# Nanobody substitutions against a bacterial protein tyrosine phosphatase

The target is a bacterial protein tyrosine phosphatase, a type of enzyme that removes phosphate from phosphorylated tyrosine.

Target sequence: MTAPDSTVSTVKVLFVCLGNICRSPSAEGMFRKYVVDAGLESRFEIDSAGTLDYHAGERADRRSEHAAQRRGIDISKHRARQIEPLDFERYDYILAMDKSNLANLERLCPAAHRHKLALMMSFAPTFGDEVPDPYYGDSAAFENVLDMLEKACRNFLTHIVEKQLLSSLKA

Starting nanobody (VHH) sequence: QLQLVESGGGLVQAGGSLRLSCTASGSADIMGWFRQGPGKEREFVAVISLSGRYIYYVDSVKGRFTISRDNAKNTLYLQMNSLKSEDTAVYYCAALVFTGDRPYAYWGKGTRVTVSS

Structure prediction before any mutation:
Amino acid sequence: MTAPDSTVSTVKVLFVCLGNICRSPSAEGMFRKYVVDAGLESRFEIDSAGTLDYHAGERADRRSEHAAQRRGIDISKHRARQIEPLDFERYDYILAMDKSNLANLERLCPAAHRHKLALMMSFAPTFGDEVPDPYYGDSAAFENVLDMLEKACRNFLTHIVEKQLLSSLKA
Amino acid sequence: QLQLVESGGGLVQAGGSLRLSCTASGSADIMGWFRQGPGKEREFVAVISLSGRYIYYVDSVKGRFTISRDNAKNTLYLQMNSLKSEDTAVYYCAALVFTGDRPYAYWGKGTRVTVSS
């Protein structure tokens, strides 16, 4: 099977935390790694954003960059941004790092798009309920974030693949 | 239209092994195995990407089953070791092809595996 034309279906994923410098850029990079490993990079649009604009325009936290780099994930080009109204319409999945992030998204999200919102750790609930904010923690806190995201992102990709396969049985 | 044909099912004693094959009429981005046991819904078993770098198993088969593919032959395999009675099911080959505006899924007709105690 070849890629027959210029139109390619994509799944659009947005990862959201508070400031978009630690957790959500790490989630974006981790998920992209799994998507590339699956050979599906051209089939996904992947981004991250924050609920606040406090760090808008800033690079990822260097501690997050360093921890990600040790796992072969390059987030050095990341620039923080605040979530915008168009994001709720554009993205298929909008995944919050913690319950506070989710509550903020629910307040901002139009009713028609609320079904797109979920907690990141809902894809790996035995590993925790939330991805803790590492900002005031030590290096172990940043490593823990990546440990949790590895499990959740891998399971999330598998969820999408399963959903695509199983949906054909009901159509 | 991708066609998928499974083979290799049969009767085997608990603790035994079987190897399932699925021959595809063309290439697919993702291929995998699902199964449907008596009175149950069809459930996920394993998937593998074209590159072989993305592989995932349901927890109940980890360490016992190995998925692989031979892209030159468009053939998917499932090596099933240490079989248990709970593995008794019709096993279905599945494929996901990303083209046009959305992915398309294709299914084989299944091959029966019966694990006797």
């Amino acid at each position: 099977m070849t890629a027959p034309d210029s139109t390619v279906s994509t799944v659009k994923v947005l990862f959201v935390c508070l400031g978009n410098i630690c957790r959500s850029p790490s989630a974006e990079g981790m998920f992209r790694k799994y998507v590339v490993d699956a050979g599906l990079e051209s089939r996904f649009e992947i981004d991250s954003a924050g609920t606040l604009d406090y760090h808008a325009g800033e690079r990822a936290d260097r501690r997050s960059e360093h921890a990600a780099q040790r796992r072969g994930i390059d987030i050095s080009k990341h620039r923080a941004r605040q979530i915008e109204p168009l994001d709720f319409e554009r993205y298929d999945y909008i995944l919050a790092m913690d319950k506070s992030n989710l509550a903020n998204l629910e307040r901002l999200c139009p009713a028609a798009h609320r079904h797109k919102l979920a907690l990141m750790m809902s894809f790996a609930p035995t590993f925790g309920d939330e991805v803790p904010d590492p900002y005031y923690g030590d290096s172990a806190a940043f490593e823990n974030v990546l440990d949790m995201l590895e499990k959740a992102c891998r399971n999330f990709l598998t969820h999408i693949v399963e959903k695509q396969l199983l949906s054909s049985l009901k159509a | 239209q991708l066609q998928l044909v499974e083979s290799g099912g049969g009767l085997v004693q608990a603790g035994g092994s079987l190897r399932l094959s699925c021959t595809a009429s063309g290439s697919a981005d993702i291929m995998g195995w699902f199964r449907q046991g008596p009175g149950k819904e069809r459930e996920f078993v394993a998937v593998i990407s074209l590159s072989g770098r993305y592989i995932y198993y349901v927890d109940s088969v980890k360490g016992r089953f190995t998925i692989s593919r031979d892209n030159a032959k468009n053939t998917l395999y499932l090596q099933m070791n240490s079989l248990k009675s709970e593995d008794t099911a019709v096993y279905y080959c599945a494929a996901l092809v990303f083209t046009g505006d959305r992915p398309y899924a294709y299914w084989g007709k299944g091959t029966r595996v019966t694990v006797s105690s």

The site lies mainly on two helical stretches of the target, one bearing Asp37, Ala38, Leu40 and Arg43, the other running through Leu157, Thr158, Val161, Gln164 and Leu165 to Leu169. A loop around Ser9 borders them. Numbering is sequential along each chain and follows no antibody scheme.

All structures and binding outcomes here are computed predictions, not measurements. Each variant is compared with the baseline, the best design up to that point.

## Phenylalanine in place of Tyr54

The binder's Tyr54 rests against target Ala38 and Leu157 and forms a hydrogen bond with Thr158. If you put phenylalanine here, predicted binding stays about level, and the baseline is unchanged.

Phe54 touches all three residues without the hydrogen bond, which suggests that the ring matters more than the hydroxyl.

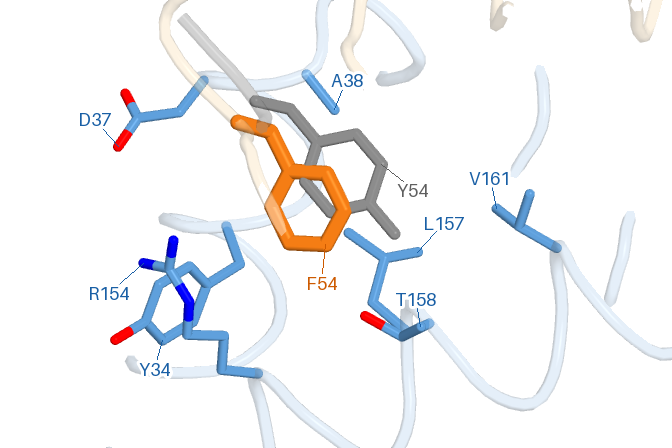
Phenylalanine in place of Tyr54 near target Ala38, Leu157 and Thr158, with the old side chain gray, the new one orange and target residues blue. Throughout, dashed lines are the polar contacts of just the one model drawn; a bond that most other predictions lack is treated as absent in the text.

## Tryptophan in place of Tyr54

Tryptophan brings a larger ring system to the spot where Tyr54 meets target Ala38, Leu157 and Thr158. Owing to this substitution, the modelled complex strengthens, and Trp54 enters the baseline.

The indole keeps those neighbours and also reaches target Asp37 and Val161. Broader packing across both helices probably outweighs the lost hydrogen bond.

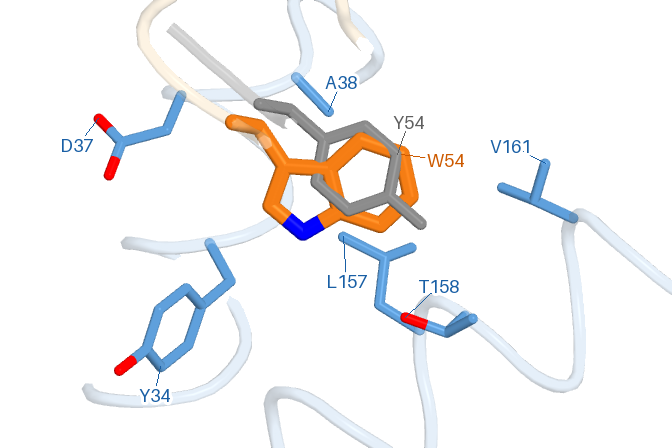
Tryptophan in place of Tyr54, with target Asp37, Ala38, Leu157, Thr158 and Val161.

## Tyrosine in place of Phe98

The binder's Phe98 lies against target Leu40 and Arg43. When binding is computed for the tyrosine variant, the result is a large gain over the baseline, and Tyr98 is carried forward.

The ring retains both contacts and now touches and hydrogen-bonds to target Gln164, while its backbone bonds to Arg43. The added hydroxyl is the likely source of the gain, since it lets one residue link the two helices.

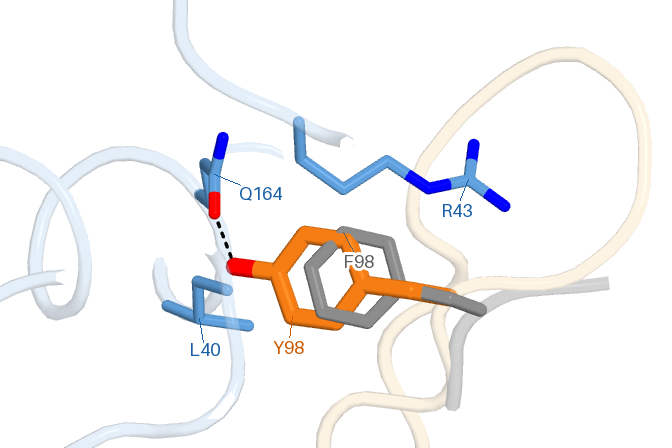
Tyrosine in place of Phe98, with target Leu40, Arg43 and Gln164.

## Tryptophan in place of Ile30

Ile30, in the binder's first binding loop, touches target Leu40. After tryptophan replaces it, the binder is predicted to hold on far more loosely than the baseline does, so Ile30 stays.

Trp30 reaches target Ala38 and Val161 as well as Leu40. However, binder Ser49 and Ser51 lose their hydrogen bonds to the backbone of target Asp37, and Ser49 leaves Ala38. The bulky ring may gain its contacts by disturbing the fit of its neighbours.

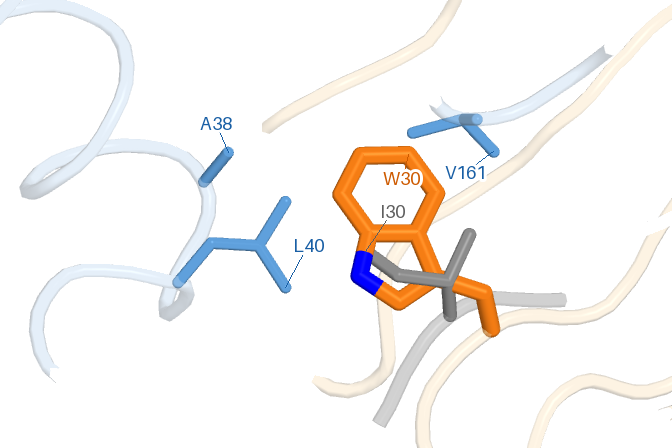
Tryptophan in place of Ile30, with target Ala38, Leu40 and Val161.

## Aspartate in place of Tyr98

The binder's Tyr98 spans target Leu40, Arg43 and Gln164. If you substitute aspartate, predicted binding drops steeply, and the baseline keeps its tyrosine.

Asp98 forms a salt bridge with Arg43 but loses Leu40 and Gln164, and binder Leu96 and Pro103 also part from Gln164. A charge pair apparently cannot replace a ring that reaches both helices.

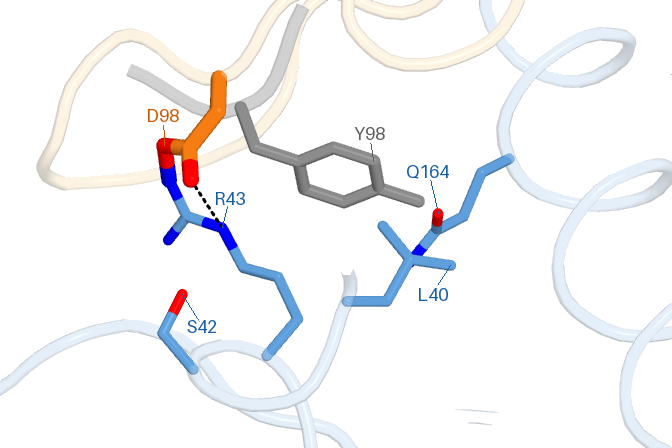
Aspartate in place of Tyr98, with target Leu40, Ser42, Arg43 and Gln164.

## Glutamine in place of Ile30

Glutamine puts a polar amide where Ile30 meets target Leu40. Owing to this substitution, the modelled complex weakens greatly, and the variant is set aside.

Gln30 still touches Leu40 and adds a hydrogen bond to the backbone of target Ala38, while binder Tyr98 loses its backbone bond to Arg43. Stripping water from an amide beside a leucine plausibly costs more than the new bond returns.

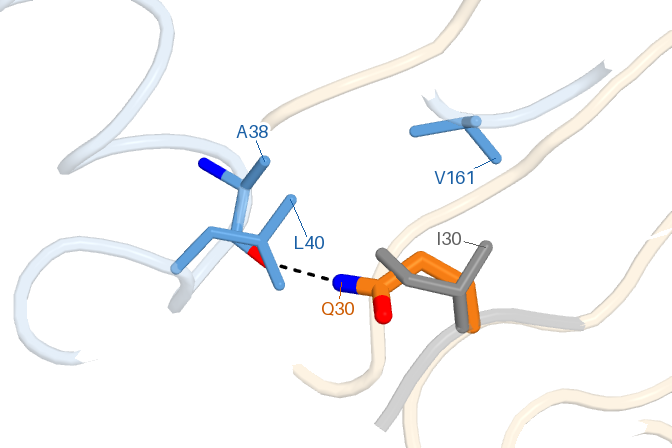
Glutamine in place of Ile30, with target Ala38, Leu40 and Val161.

## Serine in place of Ala95

The binder's Ala95 only grazes target Leu165. For the serine variant, the binding prediction is parity with the baseline, which keeps alanine.

Ser95 is just as marginal to the interface, so its hydroxyl probably has little to gain or disturb.

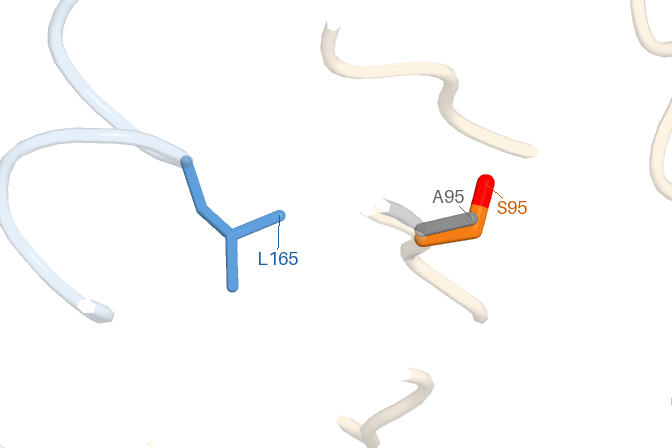
Serine in place of Ala95, with target Leu165.

## Leucine in place of Tyr56

The binder's Tyr56 lies along target Arg154, Asn155 and Thr158 and hydrogen-bonds to Asn155. After leucine replaces it, the binder is expected to grip the target much more loosely, and the baseline stands.

Leu56 keeps Arg154 and Thr158 but loses Asn155, and binder Ser49 loses its bond to the target's Asp37 backbone. This patch is polar, so a side chain unable to form hydrogen bonds may suit it poorly.

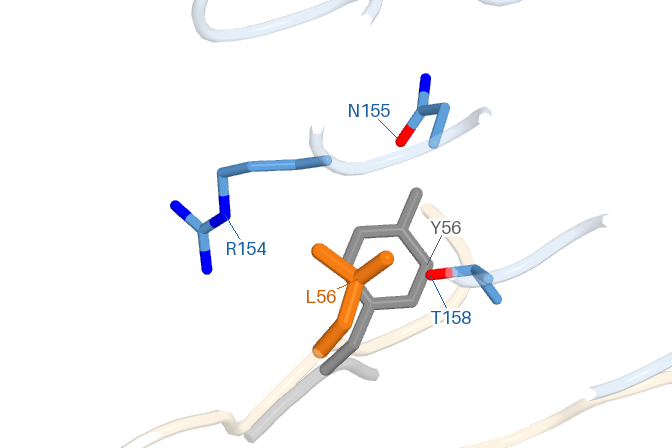
Leucine in place of Tyr56, with target Arg154, Asn155 and Thr158.

## Methionine in place of Ile30

Methionine is a longer, more flexible hydrophobic residue than Ile30, which sits against target Leu40. If you make this exchange, predicted binding stays roughly where it is, and Ile30 remains.

Met30 touches target Val161 instead of Leu40. Binder Trp54 loses Val161, and Ser49 and Ser51 lose their bonds to the Asp37 backbone. Those bonds also vanish with Trp30, so their loss alone cannot explain that result. Position 30 seems to need a nonpolar side chain of moderate size.

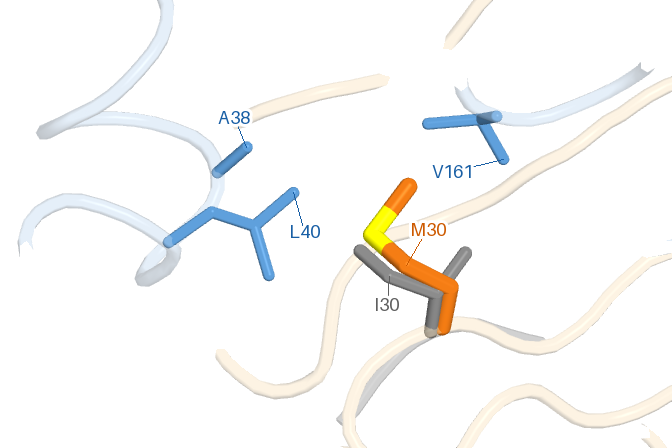
Methionine in place of Ile30, with target Ala38, Leu40 and Val161.

## Valine in place of Pro103

Pro103, in the binder's third binding loop, touches target Gln164. With valine there, the modelled complex remains about as strong as before, and the substitution is not carried forward.

Val103 contacts Thr7 and Ser9 in the target's loop and pairs backbone to backbone with Thr7. Binder Arg102 gains hydrogen bonds to target Ser6, while Tyr98 gains Ser9 but loses its backbone bond to Arg43. The loop appears to trade one set of contacts for another of similar worth.

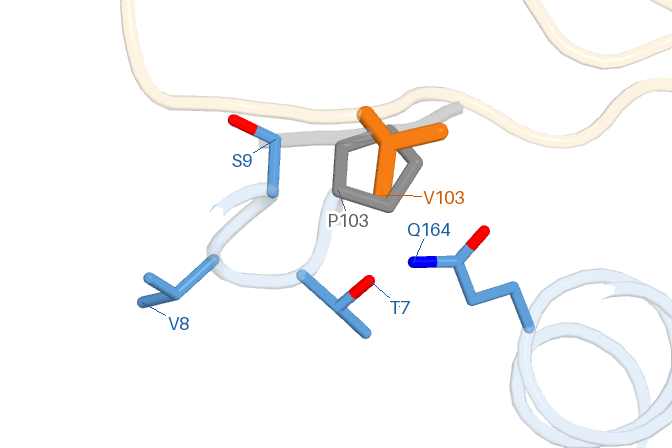
Valine in place of Pro103, with target Thr7, Val8, Ser9 and Gln164.

## Threonine in place of Tyr98

Threonine carries a hydroxyl on a much shorter side chain than Tyr98, which contacts target Leu40, Arg43 and Gln164. Computed binding for this variant shows a large loss relative to the baseline, so Tyr98 stays.

Thr98 touches only Arg43. Elsewhere, binder Tyr56 parts from target Arg154 and Pro103 from Gln164, and Asp101 loses its backbone bond with Ser9. A hydroxyl here seems useful only with a ring to cover Leu40 and carry it to Gln164.

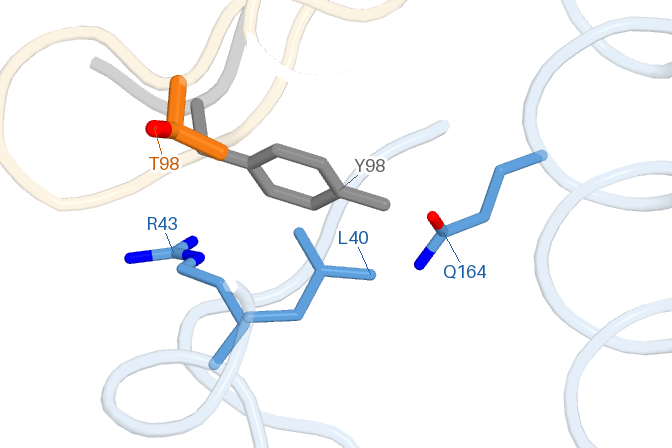
Threonine in place of Tyr98, with target Leu40, Arg43 and Gln164.

## Methionine in place of Ala105

The binder's Ala105 sets its methyl group against target Leu165. After methionine replaces it, the predicted hold on the target is far looser than the baseline's, and alanine is retained.

The variant cannot be placed reliably on the target, so its contacts are unknown. One possibility is that there is no room for a long side chain beside Leu165.

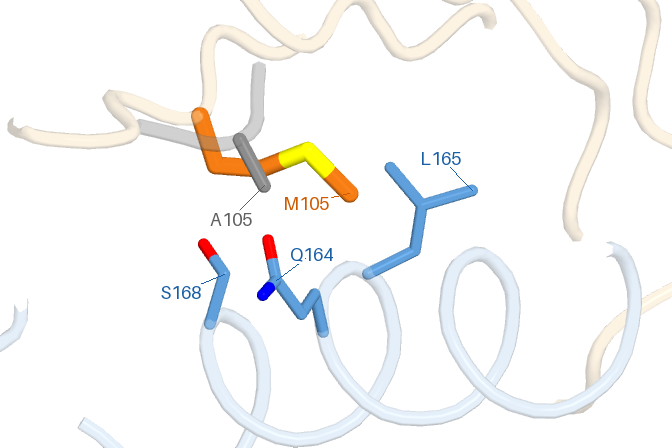
Methionine in place of Ala105, with target Gln164, Leu165 and Ser168.

## Valine in place of Ser49

The binder's Ser49 touches target Ala38 and hydrogen-bonds to the backbone of Asp37. If you put valine here, predicted binding goes down, and the baseline keeps serine.

Val49 retains Ala38 but has no hydroxyl for the bond. Binder Ser51 and Trp54 also lose their contacts with Asp37, although Ile30 gains target Val161. The branched side chain probably hinders close approach to this helix.

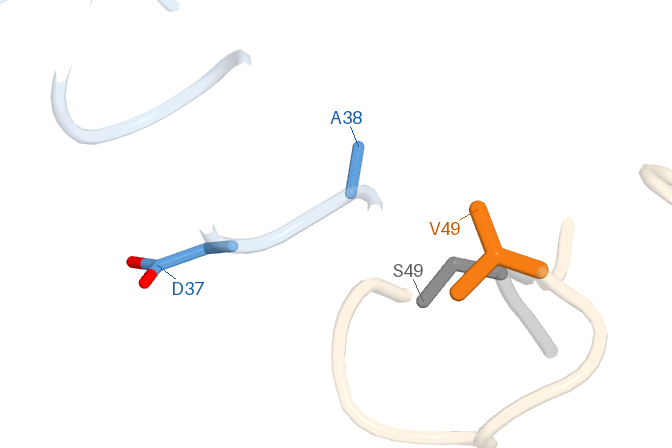
Valine in place of Ser49, with target Asp37 and Ala38.

## Asparagine in place of Trp54

The binder's Trp54 covers target Asp37, Ala38, Leu157, Thr158 and Val161. Owing to its replacement by asparagine, the complex is predicted to weaken sharply, and Trp54 stays.

The modelled arrangement is too uncertain to yield contacts. Since tyrosine, phenylalanine and tryptophan all fare better, the likely problem is the loss of a broad aromatic surface.

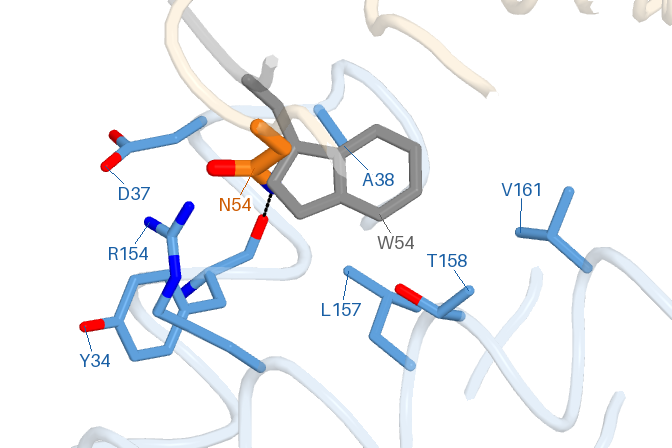
Asparagine in place of Trp54, with target Asp37, Ala38, Leu157, Thr158 and Val161.

## Tyrosine in place of Ser49

Tyrosine adds a ring where Ser49 meets target Ala38 and the Asp37 backbone. When this variant's binding is modelled, the result is a large loss, and the baseline is unchanged.

Tyr49 reaches target Ala38, Leu40, Leu157 and Val161 but lacks the bond to Asp37. Binder Trp54 gives up target Thr158 and Val161 for Tyr34 and Arg154, suggesting that the two rings compete for space. As with valine, a side chain larger than serine seems to fit poorly.

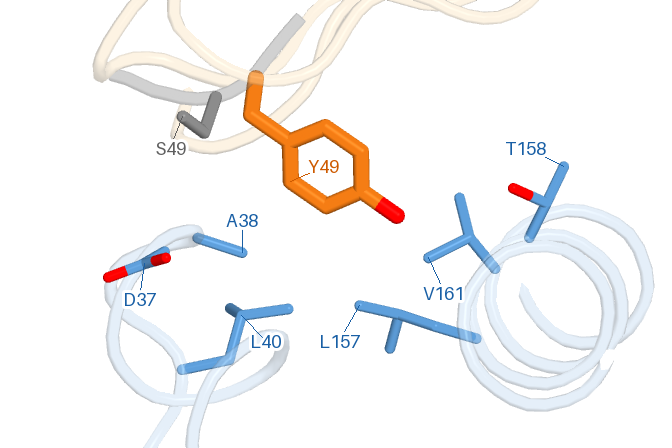
Tyrosine in place of Ser49, with target Asp37, Ala38, Leu40, Leu157 and Val161.

## Arginine in place of Ala94

Ala94, at the base of the binder's third binding loop, contacts target Leu165. After arginine replaces it, the binder is predicted to hold on much more weakly than the baseline does, so alanine remains.

No dependable binding geometry emerges to explain this. A long, charged side chain would plausibly disrupt the close hydrophobic packing around Leu165.

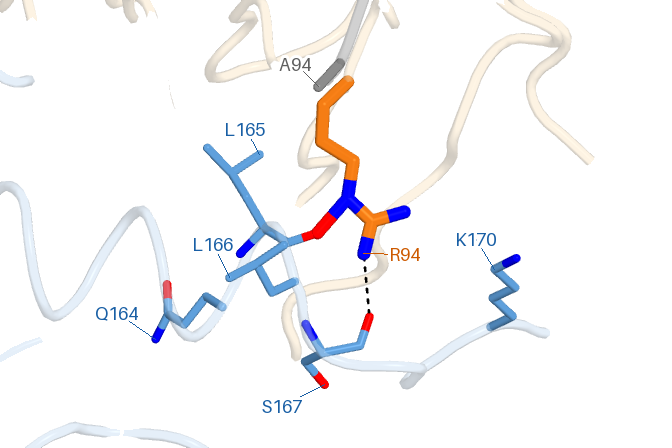
Arginine in place of Ala94, with target Gln164, Leu165 and Leu166.

## Serine in place of Tyr56

Serine keeps a hydroxyl but removes the ring that Tyr56 lays along target Arg154, Asn155 and Thr158. If you make this substitution, predicted binding goes up, and Ser56 joins the baseline.

Ser56 touches only Thr158 and forms a hydrogen bond with it. Tyrosine and serine both bond to this polar patch, whereas leucine cannot, so a well-placed hydroxyl seems to count for more than contact area. The contacts do not settle why serine outranks tyrosine.

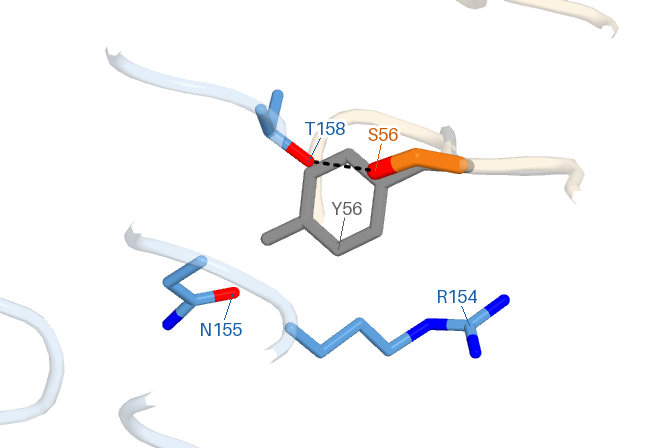
Serine in place of Tyr56, with target Arg154, Asn155 and Thr158.

## The final design and what the target wants

The best design of the series carries tryptophan in place of Tyr54, serine in place of Tyr56 and tyrosine in place of Phe98. Its predicted binding is far better than the starting design's, and its interface is modelled with confidence.

Final sequence: QLQLVESGGGLVQAGGSLRLSCTASGSADIMGWFRQGPGKEREFVAVISLSGRWISYVDSVKGRFTISRDNAKNTLYLQMNSLKSEDTAVYYCAALVYTGDRPYAYWGKGTRVTVSS

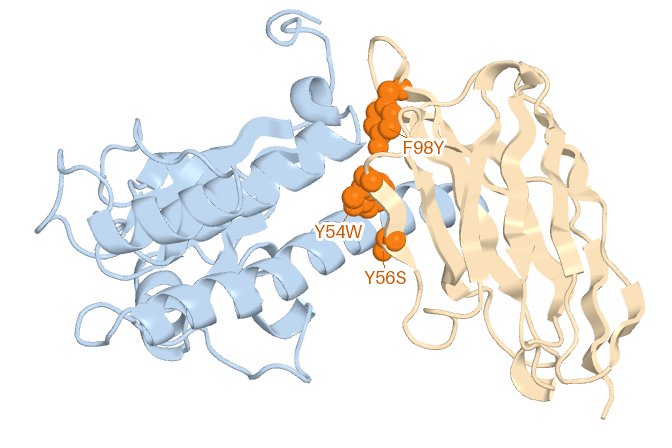
The whole final complex, with the target pale blue, the binder pale orange and the substituted side chains Trp54, Ser56 and Tyr98 as orange spheres.

The predictions favor aromatic binder residues that bridge the target's two helices: tryptophan at 54, reaching from Asp37 and Ala38 to Leu157, Thr158 and Val161, and tyrosine at 98, lying on Leu40 and Arg43 while bonding to Gln164. Around them, they favor serine at binder positions 49 and 56, for the Asp37 backbone and Thr158 respectively, and a medium hydrophobic residue, isoleucine or methionine, at 30.

Target Leu165 is surrounded by binder Phe34, Ala94, Leu96, Ala105 and Trp107, and the predictions favor leaving both alanines small. The rest of that cluster is untested, as is the salt bridge from binder Arg53 to target Asp37. Binder positions 95 and 103 each tolerate the one substitution tried.

The changes predicted to hurt are removing the ring at 54 or 98, enlarging 49, 94 or 105, making 30 bulky or polar, and placing leucine at 56. On this target, an added contact or salt bridge is unlikely to help if it displaces the packing that already joins the two helices.